# Reshaping a minibinder against an SCP domain

A tryptophan on a β-strand, flanked by loops and short stretches of helix, marks this site on the target, an SCP domain-containing protein. The binder was a 91-residue minibinder. All structures and binding outcomes here came from computational prediction, not from experiment.

Target sequence: MVRLVNDARRDHGCGPVTADPQLGAAAYSHAKDMVDHTYFSHTGLDGSSAQTRSEDAGFAGQGGWENIAAGQSDPAAVMDSWMKSPGHRANILNCDLNRLGVGYHPGKVDPAYGGGSWVQDFGTK

Starting binder: EERLRREIEEYRERNAALVREYLERLREKRGIPERKFRFLMRNFLSHARFAAREARSPEEYRRAFREIALDVLRDFGGDREAFLRYLEENQ

The binder's helix 2 ran past target Glu55, Trp65 and Arg89, while helix 3 covered target Pro86. Every swap below was made in the binder, starting from the baseline, the best design up to that point.

## Lys36→Arg, Phe50→Tyr and Glu67→Gln

On helix 2, Lys36 grazed the target around Thr43, and Phe50 nestled against target His12, Arg89, Ala90 and Leu93. On helix 3, Glu67 touched target Pro86. Bottom line on these swaps: far poorer predicted binding. The variant had no reliable placement, leaving the cause unclear.

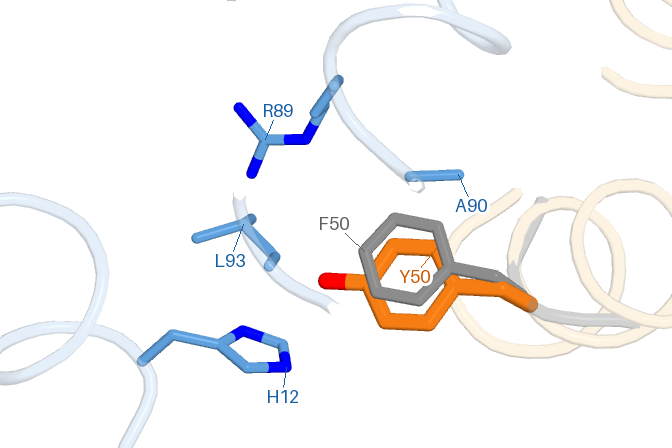
Phe50→Tyr overlaid on the earlier pose beside target His12, Arg89, Ala90 and Leu93, with the old side chain gray, the new orange and the target blue. These views use one predicted model apiece and draw its polar contacts as dashes; the text follows the consensus of the predictions, so the two can differ.

## Asn43→Ile and Glu67→Asp

Asn43 on helix 2 hydrogen-bonded to target Trp65, and Glu67 rested on target Pro86. Flagging this pair: predicted to be far tighter than the baseline. Ile43 lay against the tryptophan, Asp67 kept the proline contact, and binder Arg42 reached target Gln62 and Gly63. Nonpolar packing may suit the indole ring, though neither swap was tested alone. Both were carried forward.

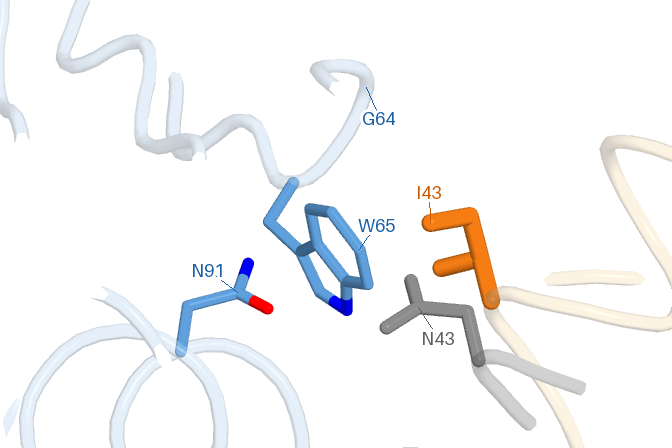
Asn43→Ile beside target Gly64, Trp65 and Asn91.

## Ile43→Met and Ala51→Gln

Ile43 touched target Trp65, while Ala51 on helix 2 had no lasting target contact. Per the model, this pair probably lowered affinity sharply. No dependable pose emerged; position 51 may lack room for glutamine.

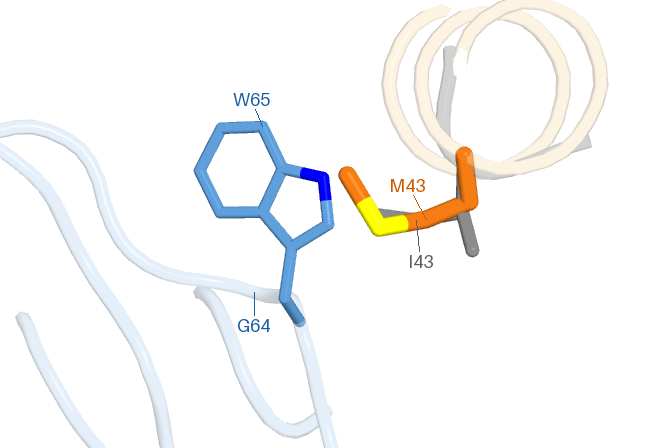
Ile43→Met beside target Gly64 and Trp65.

## Ile43→Met, His47→Gln and Ala51→Gln

The same pair was joined by a swap at His47, which lay on target Gly87 and Ala90 and hydrogen-bonded to Asn91. Relative to the baseline, this variant was predicted to bind far worse. Met43 reached target His42, Gln47 bonded to target Gly87's backbone, and Gln51 met target Pro86. However, binder Arg35 lost its salt bridge to target Glu55, suggesting that the helix sat differently.

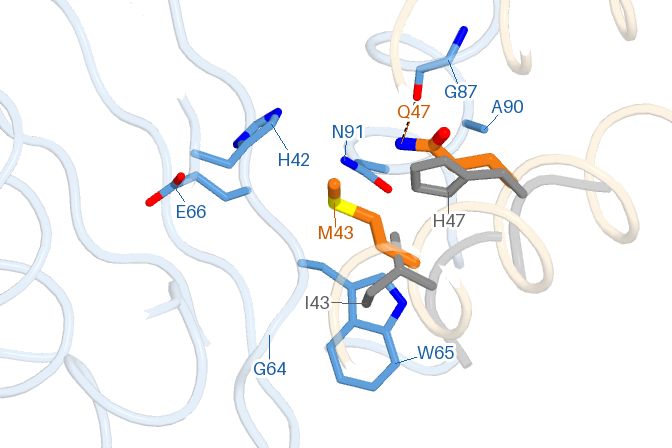
His47→Gln and Ile43→Met among target His42, Trp65, Gly87 and Asn91.

## Phe39→Asp, Ile43→Met and His47→Gln

Phe39 on helix 2 covered target Ser49, Gln51 and Gly64, while Ile43 and His47 met target Trp65 and Asn91, respectively. When these swaps were introduced, what we saw was tighter predicted binding.

Asp39 hydrogen-bonded to target Ser49, a plausible match for that polar patch. The longer, flexible Met43 spanned target His42, Trp65 and Glu66. Gln47 kept the bond to target Asn91 and added one to Gly87's backbone. Met43 and Gln47 had also appeared in the preceding variant, so their value probably depended on the accompanying swaps. All three entered the baseline.

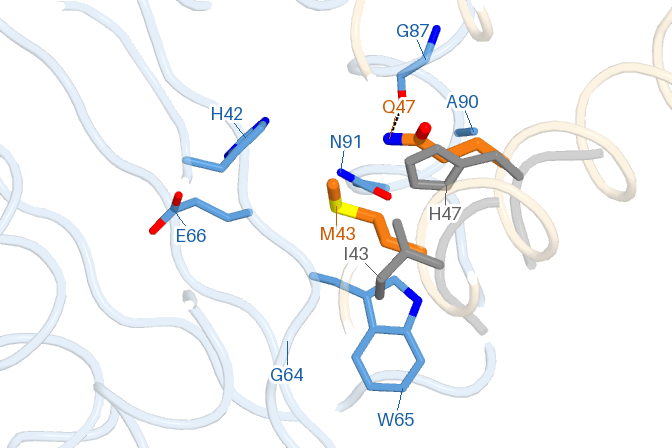
His47→Gln and Ile43→Met with target His42, Trp65, Glu66, Gly87 and Asn91.

## Arg35→Asn, Asp39→Glu and Phe50→Tyr

Arg35 paired with target Glu55, Asp39 bonded to target Ser49, and Phe50 lay against target His12 and Leu93. Bottom line on this trio: much poorer modelled binding. Glu39 kept its hydrogen bond, but Asn35 lost the salt bridge. Tyr50 left target His12 and Leu93 to bond with Asn94 and Asp96. The new hydrogen bonds apparently did not repay the lost packing and charge pairing.

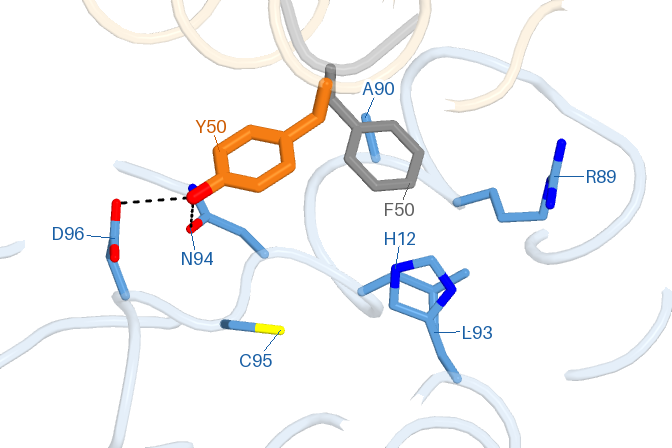
Phe50→Tyr among target His12, Leu93, Asn94 and Asp96.

## Gln47→Leu

Gln47 hydrogen-bonded to target Gly87 and Asn91. Per the model, leucine probably cut affinity steeply. The binder could not be placed with confidence. Leucine's side chain cannot form hydrogen bonds, so this isolated swap suggests that the amide anchored the helix.

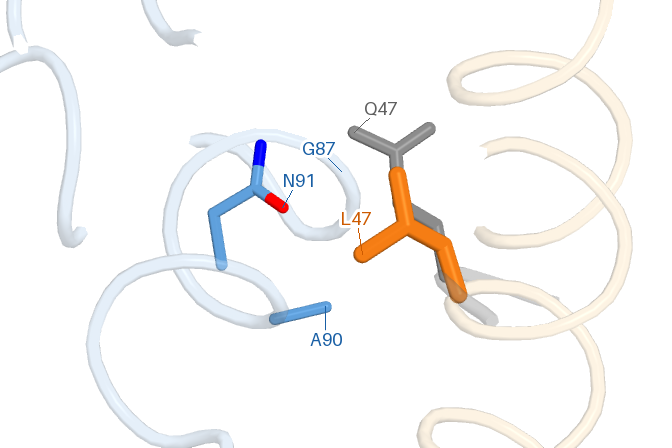
Gln47→Leu beside target Gly87, Ala90 and Asn91.

## Glu54→Asp

Glu54 on helix 2 lay along target Arg89 and formed a salt bridge with it. Relative to the baseline, the variant was predicted to bind about the same. The shorter Asp54 lost the packing but kept the bridge, suggesting that charge mattered more than length. Glu54 stayed.

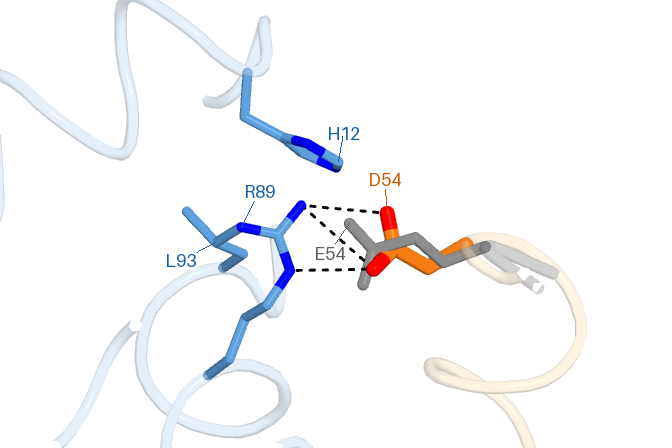
Glu54→Asp near target His12, Arg89 and Leu93.

## Asp39→His, Ser46→Met and Ala64→Tyr

Asp39 bonded to target Ser49, Ser46 bonded to target Trp65 and Asn94, and Ala64 on helix 3 touched target Pro86. Introducing these swaps gave far looser computed binding. No trustworthy pose resulted, perhaps because the larger side chains crowded the interface.

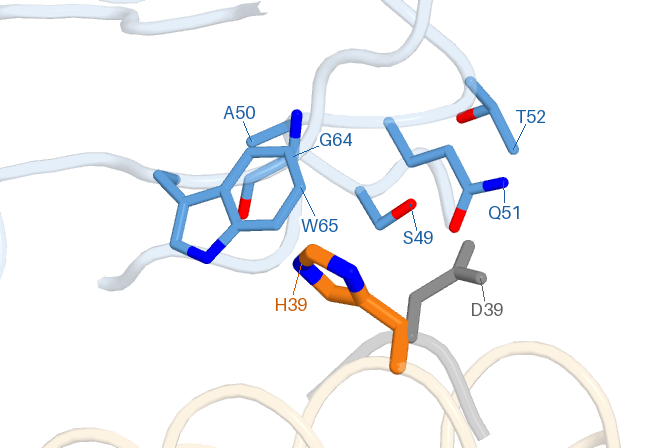
Asp39→His near target Ser49, Gln51 and Trp65.

## Glu54→Leu and Arg74→Tyr

Glu54 paired with target Arg89, and Arg74 on helix 3 leaned on target Phe40. Bottom line on this pair: far poorer expected binding. Tyr74 preserved the phenylalanine contact, but Leu54 only brushed the arginine. The missing salt bridge is the likelier cause, although the swaps were not separated.

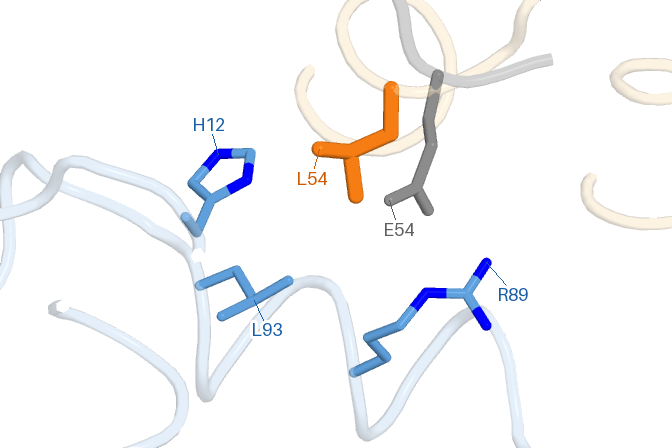
Glu54→Leu near target His12, Arg89 and Leu93.

## Met43→Glu, Ile68→Arg and Asp75→Gln

Met43 contacted target His42, Trp65 and Glu66. On helix 3, Ile68 covered target Pro86 and Gly87, and Asp75 hydrogen-bonded to target Ser41 and His42's backbone. Flagging this trio: probably far looser than the baseline in the model. Its placement was uncertain, and burying charges at formerly nonpolar positions may have been costly.

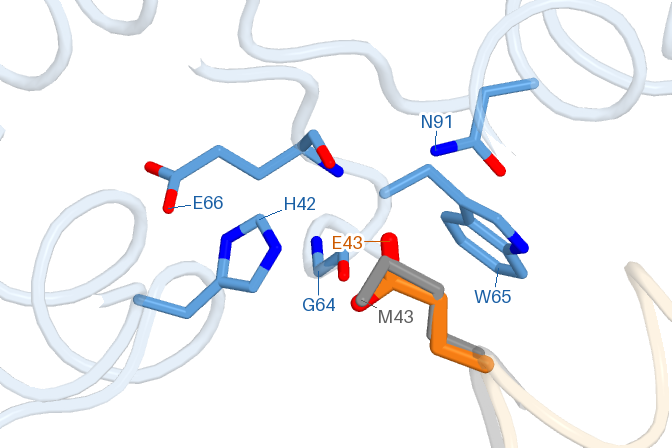
Met43→Glu overlaid on the earlier pose beside target His42, Trp65 and Glu66.

## Asp39→Arg, Ile68→Lys and Asp75→Glu

Asp39 and Asp75 bonded to target Ser49 and Ser41, respectively, and Ile68 covered target Pro86. Per the model, these swaps probably lowered affinity greatly. No convincing complex formed. Longer, charged side chains may have disrupted these close contacts.

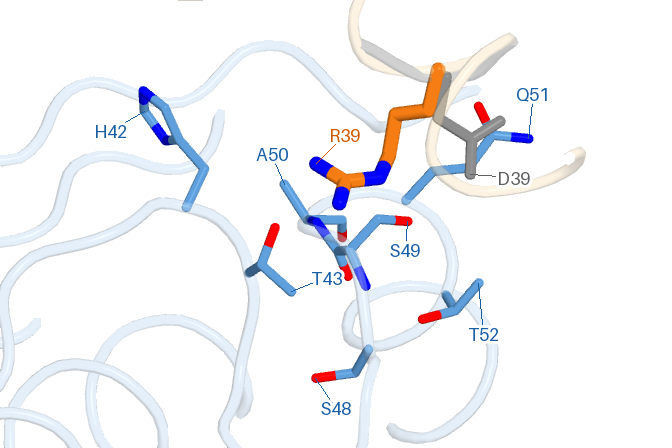
Asp39→Arg overlaid on the earlier pose near target Thr43, Ser49 and Gln51.

## Lys36→Leu

Lys36 rested against target Thr43. Relative to the baseline, the leucine variant was predicted to bind better. Leu36 touched both Thr43 and Ser49 in the target's loop, plausibly covering that surface without the cost of stripping water from a charge. It joined the baseline.

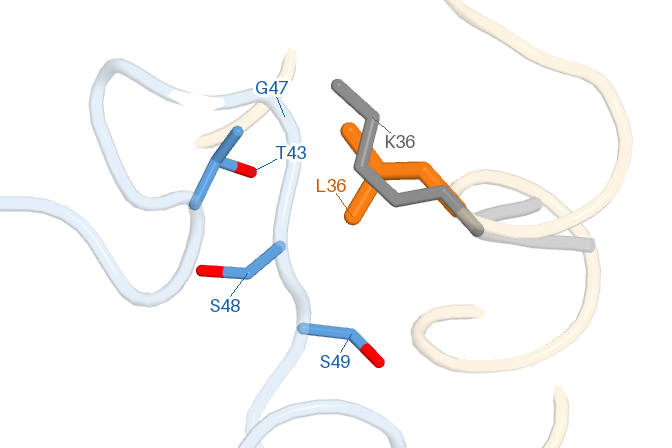
Lys36→Leu beside target Thr43, Gly47, Ser48 and Ser49.

## Asp39→Arg, Gln47→Asn and Asp75→Glu

Asp39 bonded to target Ser49, Gln47 to target Gly87 and Asn91, and Asp75 to target Ser41 and His42. With these swaps introduced, we saw far looser predicted binding. No reliable pose was found. The charge reversal may have hurt, as may the two changes in length, since hydrogen bonds need precise distances.

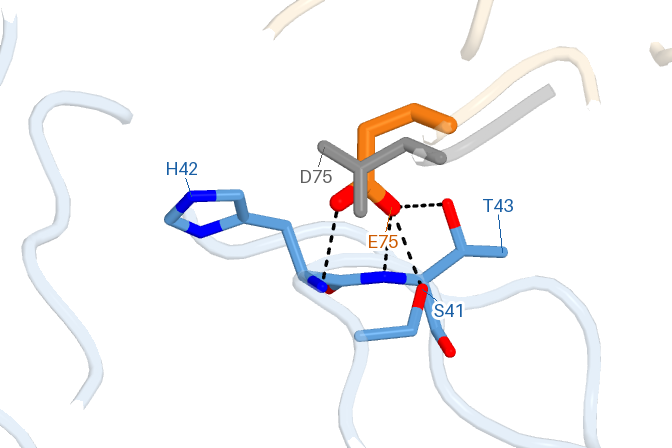
Asp75→Glu beside target Ser41, His42 and Thr43.

## Phe76→Leu

Phe76 on helix 3 made no consistent target contact. Bottom line on this swap: predicted binding essentially unaffected. Leu76 made none either, which probably explains the tolerance. The baseline kept Phe76.

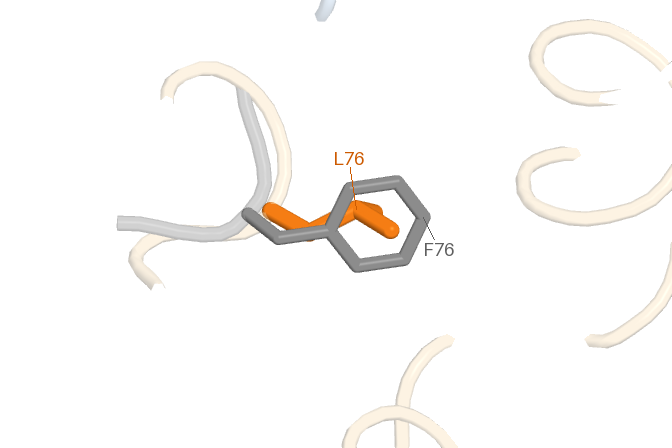
Phe76→Leu, with no target residue near enough to draw.

## Asp67→Tyr and Asp75→Lys

Asp67 touched target Pro86, and Asp75 bonded to target Ser41 and His42. Flagging this pair: modelled as much looser than the baseline. Tyr67 still met the proline and Lys75 the histidine, but the hydrogen bonds vanished. That loop probably favors an acceptor, which lysine's charged amine cannot supply, though the tyrosine may also have contributed.

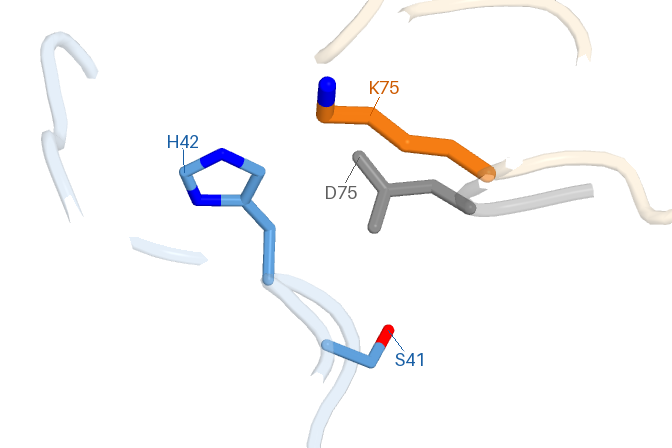
Asp75→Lys beside target Ser41 and His42.

## Leu36→Lys, Met43→Gln and Ile68→Phe

Leu36 covered target Thr43 and Ser49, Met43 lay across target Trp65, and Ile68 sat on target Pro86 and Gly87. Per the model, this trio probably reduced affinity severely. No credible pose was available to explain it. Restoring lysine undid an earlier gain, and added polarity at 43 or bulk at 68 may have compounded the loss.

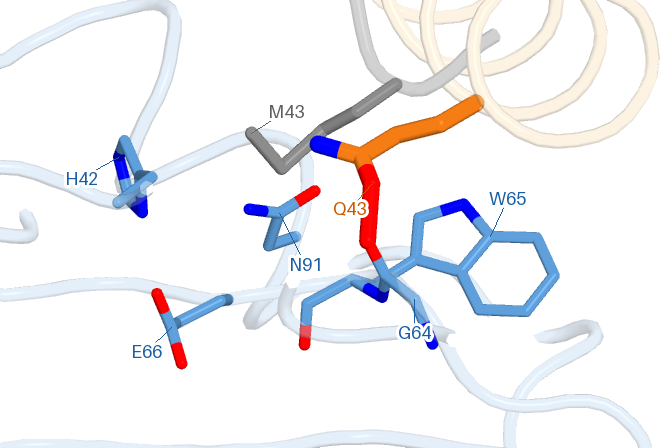
Met43→Gln beside target His42, Trp65 and Glu66.

## Arg42→Leu, Gln47→Tyr and Glu54→Asn

Arg42 bonded to target Gln62, Gln47 bonded to target Gly87 and Asn91, and Glu54 paired with target Arg89. Relative to the baseline, this variant was expected to bind far worse. Its position was unresolved, possibly because polar anchors along helix 2 were disturbed together.

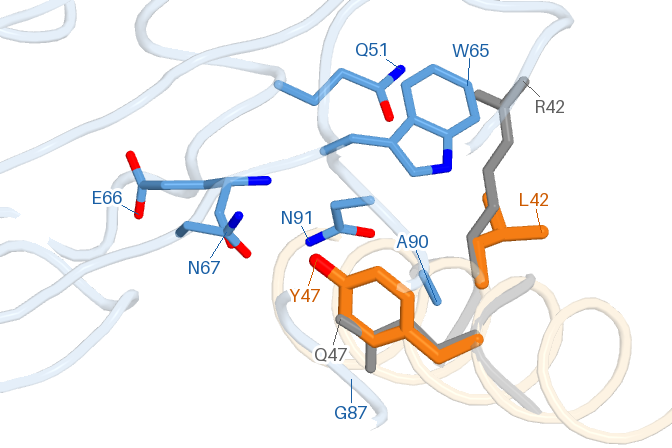
Gln47→Tyr and Arg42→Leu overlaid on the earlier pose near target Gln51, Trp65, Gly87 and Asn91.

## The resulting design and what the target favors

The best design carried Lys36→Leu, Phe39→Asp, Asn43→Met, His47→Gln and Glu67→Asp. It was predicted to bind far better than the starting binder, with a confidently modelled interface.

Final binder: EERLRREIEEYRERNAALVREYLERLREKRGIPERLFRDLMRMFLSQARFAAREARSPEEYRRAFRDIALDVLRDFGGDREAFLRYLEENQ

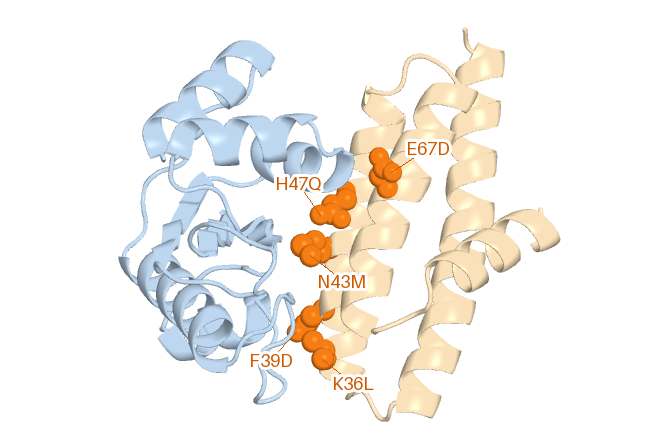
The final complex, with the target pale blue, the binder pale orange and side chains that differ from the start as orange spheres.

The predictions favor nonpolar packing interspersed with well-placed polar anchors. For packing, they favor Leu36 on target Thr43 and Ser49, Met43 across target Trp65, Phe50 against target His12 and Leu93, and Ala64 and Ile68 over target Pro86. For hydrogen bonding, they favor Gln47's amide at target Gly87 and Asn91, with short carboxylates at binder positions 39 and 75 facing target Ser49 and Ser41. Binder Arg42 and Ser46 add bonds to target Gln62 and Trp65, while salt bridges from binder Arg35 and Glu54 to target Glu55 and Arg89 bracket the interface.

Single swaps support leucine at 36, glutamine at 47 and either acid at 54; the rest is inferred from combined swaps and modelled contacts. On that evidence, the predictions argue against breaking the salt bridges, putting charges at packing positions, placing bases at 39 or 75, or enlarging the binder's small residues at 46, 51 and 64.